Interviewer: How does a small binder cover a helical surface where greasy side chains lie among polar groups that need hydrogen-bond partners? That is the problem at this site on a HEPN domain-containing protein from Enterobacteriaceae.

The target is: MESEARNFINSIIKNFKEAIGLINVLMLEPEEPDTLRLLHVKLEVIKAGIEQDIRLLTRSSLNSNAMLCLYPIHNALNALNYCLGILKHMPLNNQFYHDFEEVKHAVNALDAISGRVFTKP

The 88-residue starting minibinder is: MSEEENQKNFEKIVKELEKLFLELKKLIEKHKRAGGGGLKKFQRKVRKIVRREMKKLFKKYPLEKFDKNFLLDFALDVADNMIEEILS

Backbone model:
């Protein structure tokens, strides 16, 4: 049970980091609308994968370590949703950059909590 | 409400959810020992209990609407999965 919950948390972290990487590339080298539409589709697929892993955590509900991860997961997902909403309607604005920093901050907190709670004896 | 206060309330509710889930497990196991019949009706009963208890927690520890919706959905999913695991 703990290893299963740990795997779902690790998958969530991996998917968030992949999403962050894609957004970073977009921000540095803005692309034409068709390429941006494809990137948005990829980000939505990543978000759906995160949402599925969250649903799978409900099968691990008695795992106290996974429960400690819920707040940063929720925050990261919420911030990512705001980023995707703005990205869908370009151009990027100050609110997008703020929300993206919140994604990174929440993912860093999630990674730190996960490392602490799943490696402790 | 401040972001810091919202975070503290969220985390307090999560801690209380562990207690709620233990009580739900006891209720579901009692239903199984009593024969386990009327699964759809029993699920509706359990979901009503979850909604009631979550409303109490949200009153005690106020949260933003999006945060409340997340936790409510999470708790309902846990309850549904417990029923499936124990009674199926």
């Amino acid at each position: 049970m703990e290893s299963e919950a740990r795997n779902f948390i690790n998958s969530i972290i991996k998917n968030f980091k992949e999403a962050i990487g894609l957004i970073n590339v977009l921000m540095l080298e803005p692309e034409e609308p068709d390429t941006l539409r494809l990137l948005h589709v990829k980000l939505e697929v990543i978000k759906a994968g995160i949402e599925q892993d969250i649903r799978l955590l409900t099968r691990s509900s008695l795992n106290s370590n996974a429960m400690l991860c819920l707040y940063p997961i929720h925050n990261a997902l919420n911030a990512l949703n705001y980023c995707l909403g703005i990205l869908k309607h370009m151009p990027l604005n100050n609110q997008f950059y703020h929300d993206f920093e919140e994604v990174k901050h929440a993912v860093n907190a999630l990674d730190a909590i996960s490392g602490r709670v799943f490696t402790k004896p | 409400m401040s972001e810091e206060e919202n975070q503290k309330n969220f985390e307090k509710i999560v801690k209380e959810l562990e207690k709620l889930f233990l009580e739900l497990k006891k209720l579901i196991e009692k239903h199984k020992r009593a024969g386990g019949g009327g699964l759809k009706k029993f699920q509706r009963k359990v979901r009503k209990i979850v909604r009631r208890e979550m409303k109490k927690l949200f009153k005690k520890y106020p949260l933003e609407k999006f945060d409340k919706n997340f936790l409510l959905d999470f708790a309902l999913d846990v309850a549904d999965n417990m029923i499936e695991e124990i009674l199926s």

Designer: All structures and binding changes here come from computer prediction, with no laboratory measurement. The binder's helix 1 lies against target M67 and Y71, a loop meets target H74, and helix 3 covers target I54 and T58. Each round alters the parent, meaning the best design so far.

Interviewer: What do E11→V and F21→S do in helix 1?

Designer: Predicted binding is reduced. Binder F21 rests against target M67, whereas serine only grazes target L62. Position 11 trades a faint contact with target Y71 for one with L68. Uncovering the methionine may be the cost, though the substitutions come together.

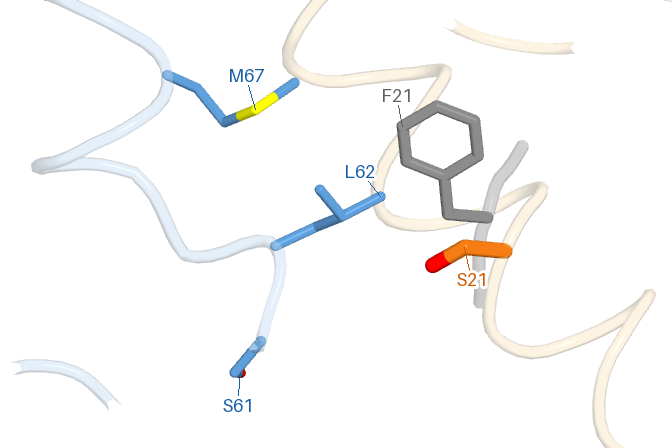
F21→S near target S61, L62 and M67, with the old side chain gray, the new one orange and target residues blue. These views use one predicted model apiece and draw its polar contacts as dashes; the discussion ignores those that don't recur across predictions.

Interviewer: What about D67→N in the loop and F70→T in helix 3?

Designer: They are expected to hurt badly. In the parent, D67 hydrogen-bonds to target H74, while F70 covers target I54 and H74. The variant has no reliable placement, so I can only infer that losing the charge, the ring or both weakens that patch.

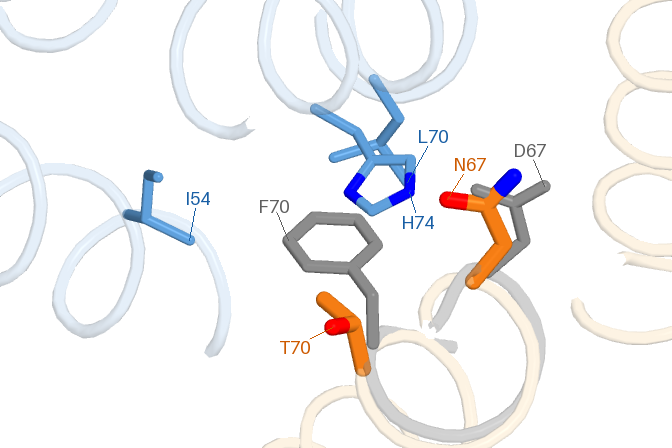
F70→T and D67→N, overlaid on the parent's pose, with target I54, L70 and H74.

Interviewer: And Q7→K with K8→R, in helix 1?

Designer: Predicted binding is improved, and both enter the parent. Lysine lies against target Y71, as glutamine does, and neither residue at position 8 holds a steady contact. The contacts don't explain the gain.

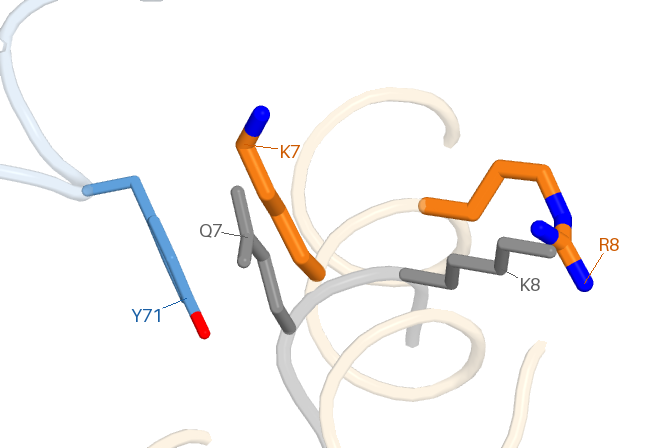
Q7→K and K8→R with target Y71.

Interviewer: How do V14→N in helix 1 and F74→L in helix 3 fare?

Designer: This pair is far inferior by the score, with no dependable pose. The parent's V14 touches target M67, and its F74 spans target T58, L62 and L70. A polar amide beside methionine, or leucine's shorter reach, could be responsible.

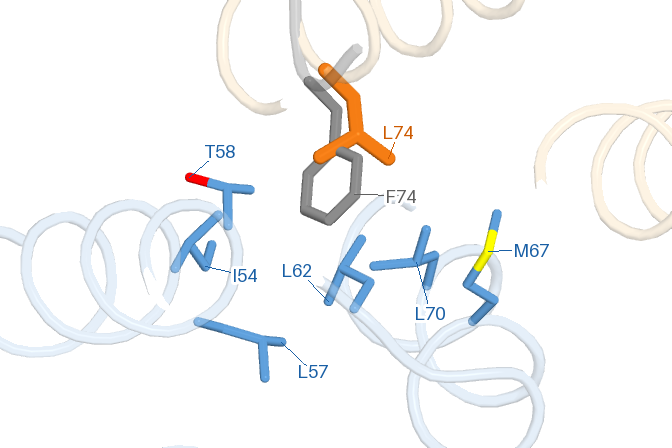
F74→L among target I54, L57, T58, L62, M67 and L70.

Interviewer: Suppose K7→R comes with N81→Q in helix 3?

Designer: That is predicted to impair binding severely. Binder K7 meets target Y71, while N81 hydrogen-bonds to target T58 and leans on R59. Glutamine's extra carbon might misplace the amide, but the variant's placement is too uncertain to tell.

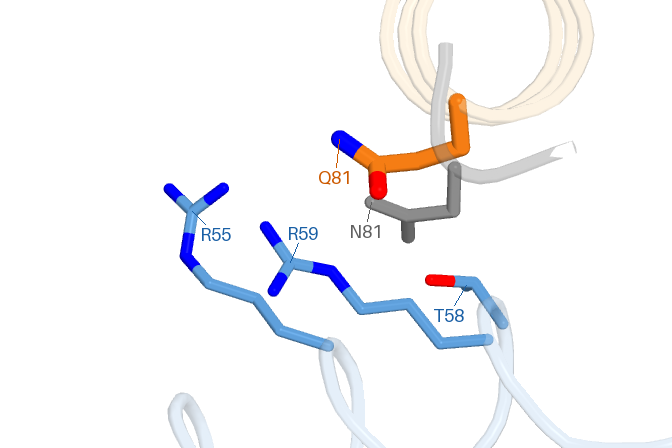
N81→Q beside target R55, T58 and R59.

Interviewer: What if K7→R is paired with F66→E in the loop?

Designer: Predicted binding is reduced. Arginine keeps the contact with target Y71. Binder F66 lies against target H74 and N78, while glutamate hydrogen-bonds to target N78 and Y82, perhaps too little to repay the lost ring and the cost of shedding water. Since R7 permits a defined pose here, Q81 looks the likelier problem in the previous round.

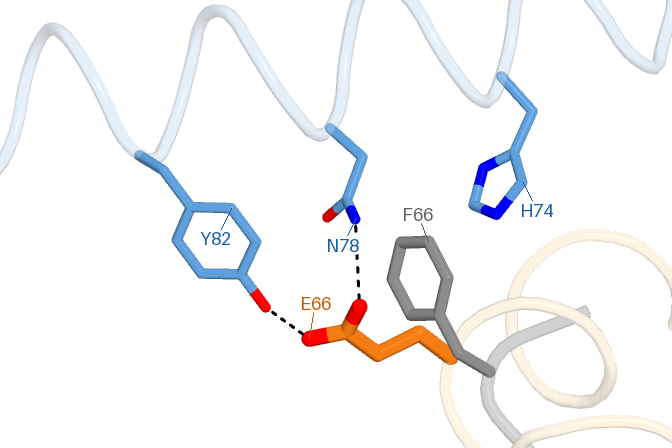
F66→E with target H74, N78 and Y82.

Interviewer: What happens with L17→V in helix 1 and F70→N?

Designer: They are expected to hurt greatly, and no trustworthy pose emerges. In the parent, L17 reaches target M67, and F70 touches target L70 and H74. Both substitutions remove nonpolar surface, which plausibly loosens two patches at once.

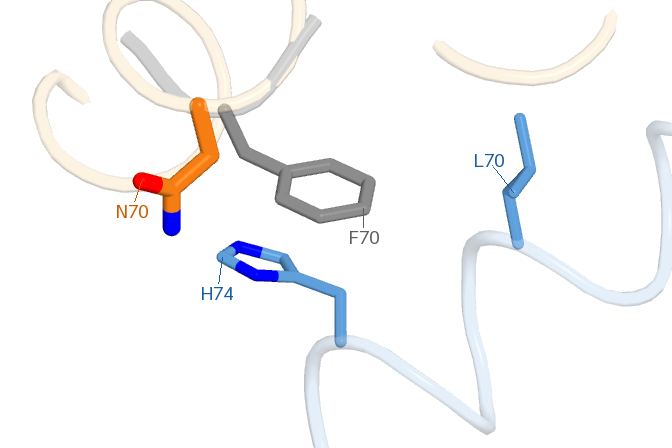
F70→N, overlaid on the parent's pose, with target L70 and H74.

Interviewer: And E3→K with F10→A, both in helix 1?

Designer: Predicted binding is sharply reduced. Binder E3 only brushes target Y71, but F10 nestles against target L70 and Y71. With no reliable pose to inspect, I suspect the missing ring, though the charge reversal may contribute.

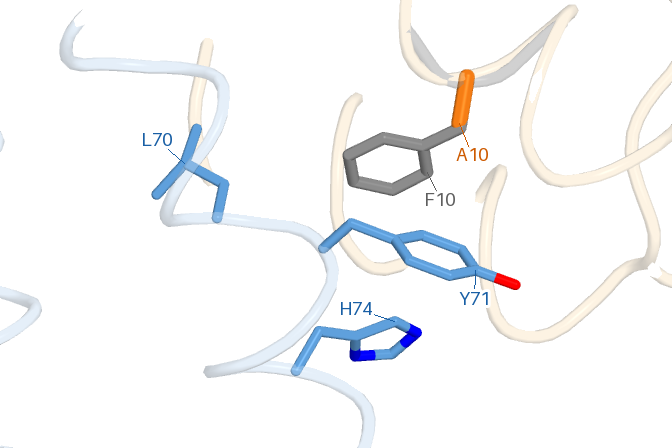
F10→A, overlaid on the parent's pose, with target L70, Y71 and H74.

Interviewer: Further along that helix, what of K15→N and L17→R?

Designer: The variant is far inferior by the score and cannot be placed confidently. The parent's K15 hydrogen-bonds to target N65, and its L17 sits against target M67. Asparagine may fall short of that partner, while arginine brings charge to a greasy contact.

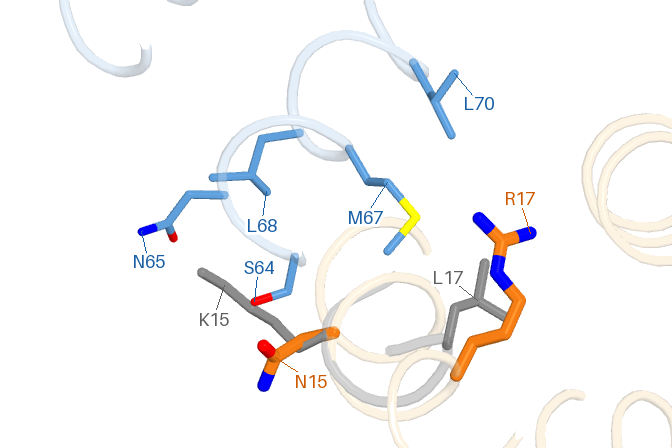
L17→R and K15→N, overlaid on the parent's pose, with target S64, N65, M67, L68 and L70.

Interviewer: How about E3→Y and N81→H?

Designer: These are predicted to impair binding heavily, leaving the pose unresolved. Binder E3 has little contact with target Y71 to lose. Histidine may fit target T58 and R59 less well than a compact amide, although the added tyrosine could also interfere.

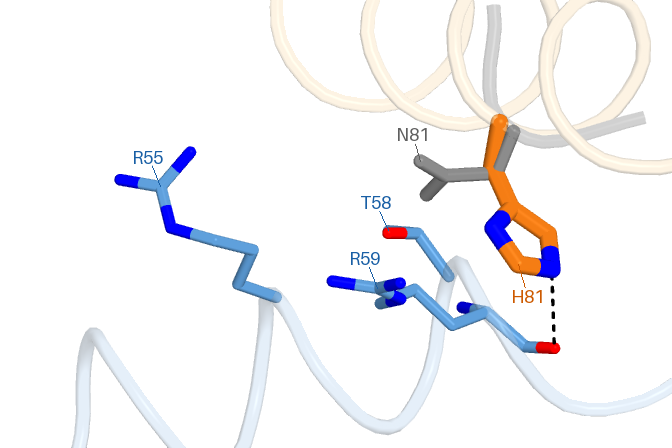
N81→H near target R55, T58 and R59.

Interviewer: What comes of F66→L with F70→A?

Designer: Predicted binding is greatly reduced. Both parent rings touch target H74, with F66 also reaching target N78 and F70 target L70. Smaller side chains probably leave this patch poorly covered, but there is no dependable structure to show it.

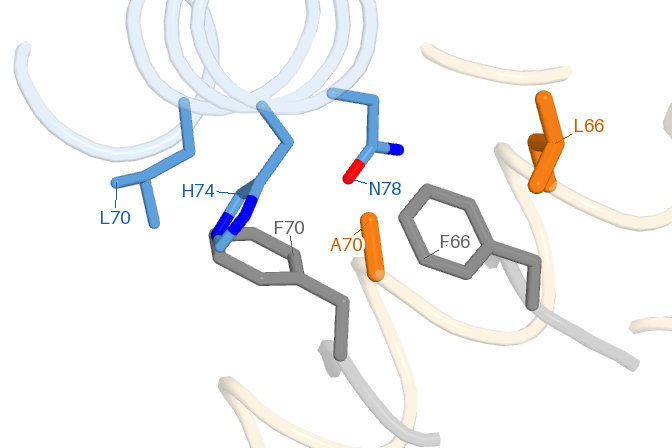
F70→A and F66→L with target L70, H74 and N78.

Interviewer: And K7→I with N81→D?

Designer: That combination is expected to hurt severely, and its placement is uncertain. Branched isoleucine may not follow lysine along target Y71. Aspartate matches asparagine's size, but its side chain cannot donate a hydrogen bond, which may matter at target T58.

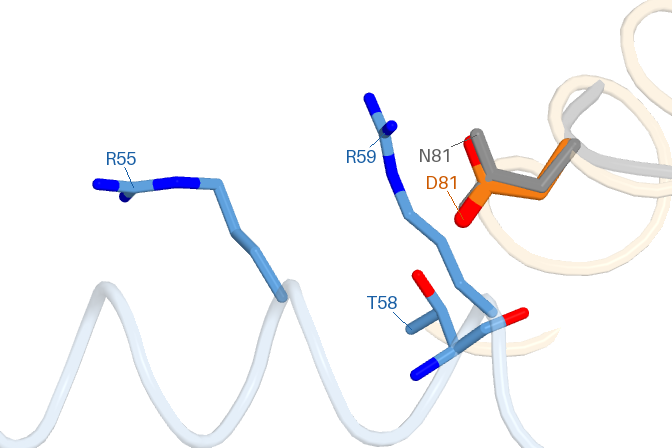
N81→D, overlaid on the parent's pose, with target R55, T58 and R59.

Interviewer: What do two tyrosines do, F10→Y and K15→Y?

Designer: By the score, they are far inferior. Binder Y10 still meets target L70 and Y71, while Y15 loses lysine's hydrogen bond to target N65 and just skims S64. Either that loss or an awkwardly placed hydroxyl at position 10 could explain it.

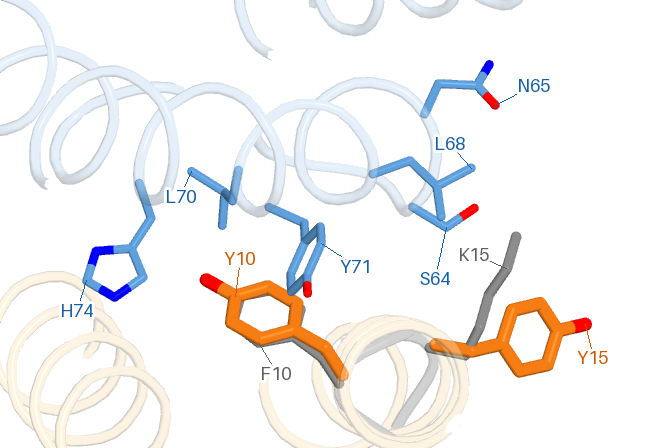
F10→Y and K15→Y with target S64, N65, L68, L70, Y71 and H74.

Interviewer: What about F10→W with E18→D, also in helix 1?

Designer: Predicted binding is much reduced. Tryptophan retains target L70 and Y71 and adds H74. Binder E18 lies against target N63 and S64, hydrogen-bonding to the serine's side chain and backbone, whereas aspartate only grazes target S64 and M67. The shorter acid seems unable to reach, though tryptophan's bulk may also cost something.

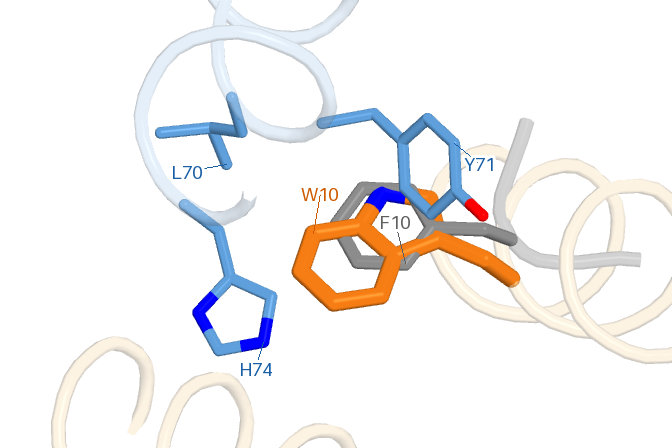
F10→W beside target L70, Y71 and H74.

Interviewer: How does E11→R fare with F66→M?

Designer: The pair is predicted to impair binding greatly, with no credible pose. The parent's E11 touches target L68, and its F66 meets target H74 and N78. Flexible methionine may replace a flat ring poorly, and the reversed charge is another suspect.

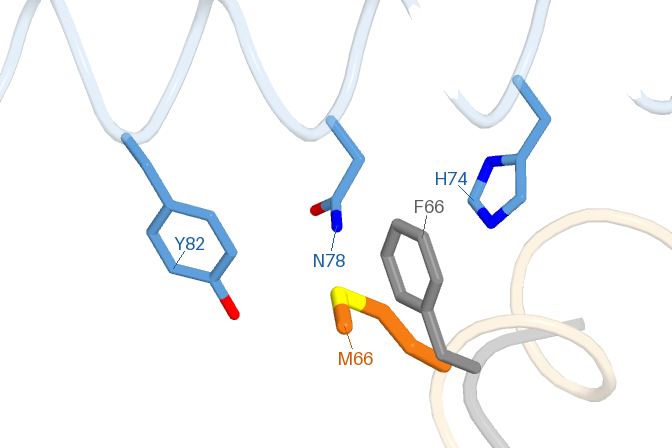
F66→M with target H74, N78 and Y82.

Interviewer: And E11→R with F21→I?

Designer: This one is inferior by the score. The binder adopts a different pose, with position 11 leaving target L68 for faint contacts with R116, F118 and T119. Isoleucine finds no steady partner, where F21 has target M67. Both replacements of F21 lose that contact, suggesting the ring supplies useful reach.

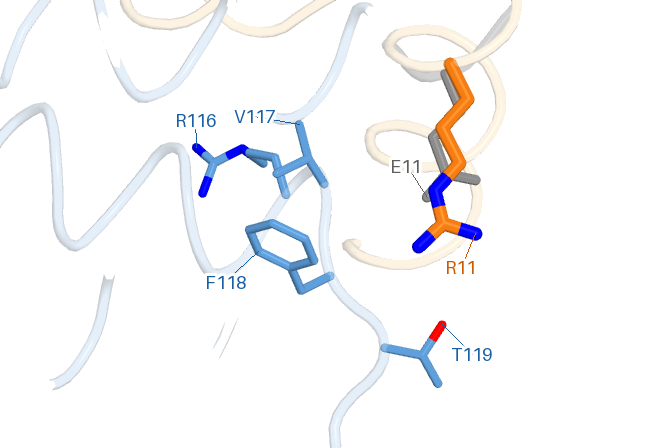
E11→R with target R116, V117, F118 and T119, the parent overlaid on the variant's pose.

Interviewer: What about V14→A with K65→N in the loop?

Designer: They are expected to help greatly, and both join the parent. Position 14 shifts its contact from target M67 to S64, and binder N65 brushes target H74, where lysine has no steady partner. Binder E3 and N6 gain hydrogen bonds to target Y71, while binder D67 loses one to target H74 and F70 leaves target L70. Alanine may let helix 1 settle more snugly, but neither substitution is tested alone.

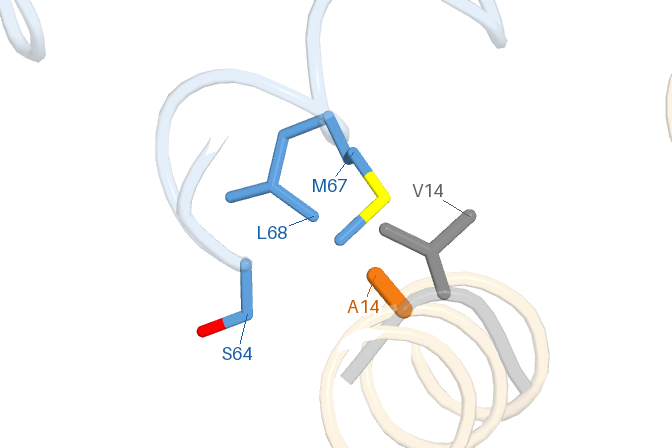
V14→A near target S64, M67 and L68.

Interviewer: And F10→H with F70→I?

Designer: Predicted binding is steeply reduced, and the pose is unreliable. In the parent, F10 touches target L68, L70 and Y71, while F70 covers target I54 and H74. Histidine is more polar and isoleucine lacks a flat face, so either could spoil the fit.

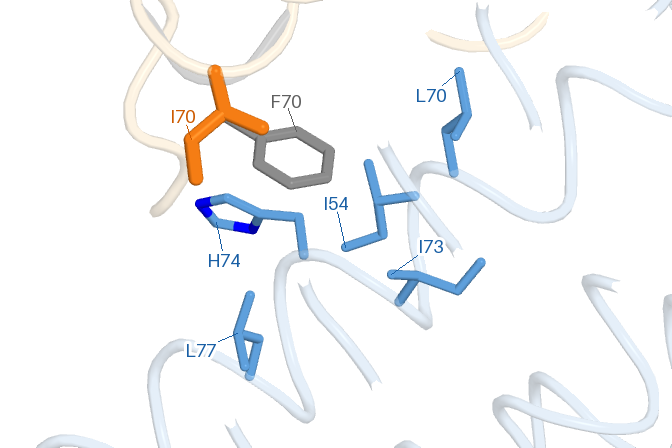
F70→I, overlaid on the parent's pose, with target I54, L70, I73, H74 and L77.

Interviewer: Which design comes out best overall?

Designer: The one carrying Q7→K, K8→R, V14→A and K65→N. It is far superior to the start by the score, with a confidently predicted interface.

Its sequence is: MSEEENKRNFEKIAKELEKLFLELKKLIEKHKRAGGGGLKKFQRKVRKIVRREMKKLFKKYPLENFDKNFLLDFALDVADNMIEEILS

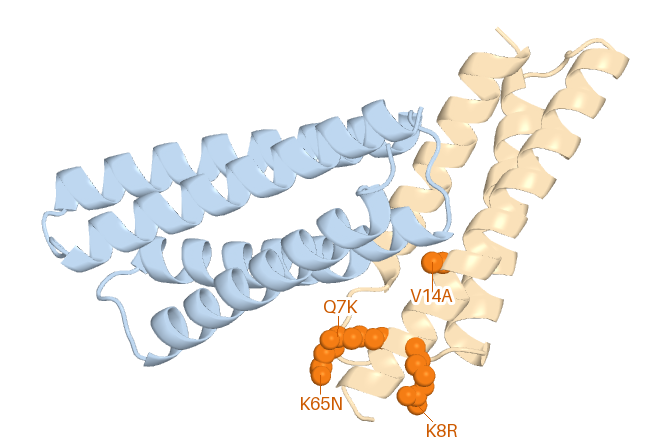
The whole final complex, with the target pale blue, the binder pale orange and side chains that differ from the start as orange spheres.

Interviewer: So what does this target want from a binder?

Designer: The predictions favor broad nonpolar coverage. Binder F10 covers target L68, L70 and Y71, binder L17 and F21 meet target M67, and binder F66 and F70 flank target H74. Binder F74 spans target I54, L57, T58, L62 and L70.

Around that core, they favor polar groups of the right length: binder E18 for target S64, binder N81 for target T58, and binder E3, N6 and K7 around target Y71. A small alanine appears to suit binder position 14.

They disfavor shrinking the phenylalanines or making them polar, putting charge at position 17, shortening E18 and replacing N81, even with a close relative. Because the substitutions come in pairs, each preference at a single position remains an inference.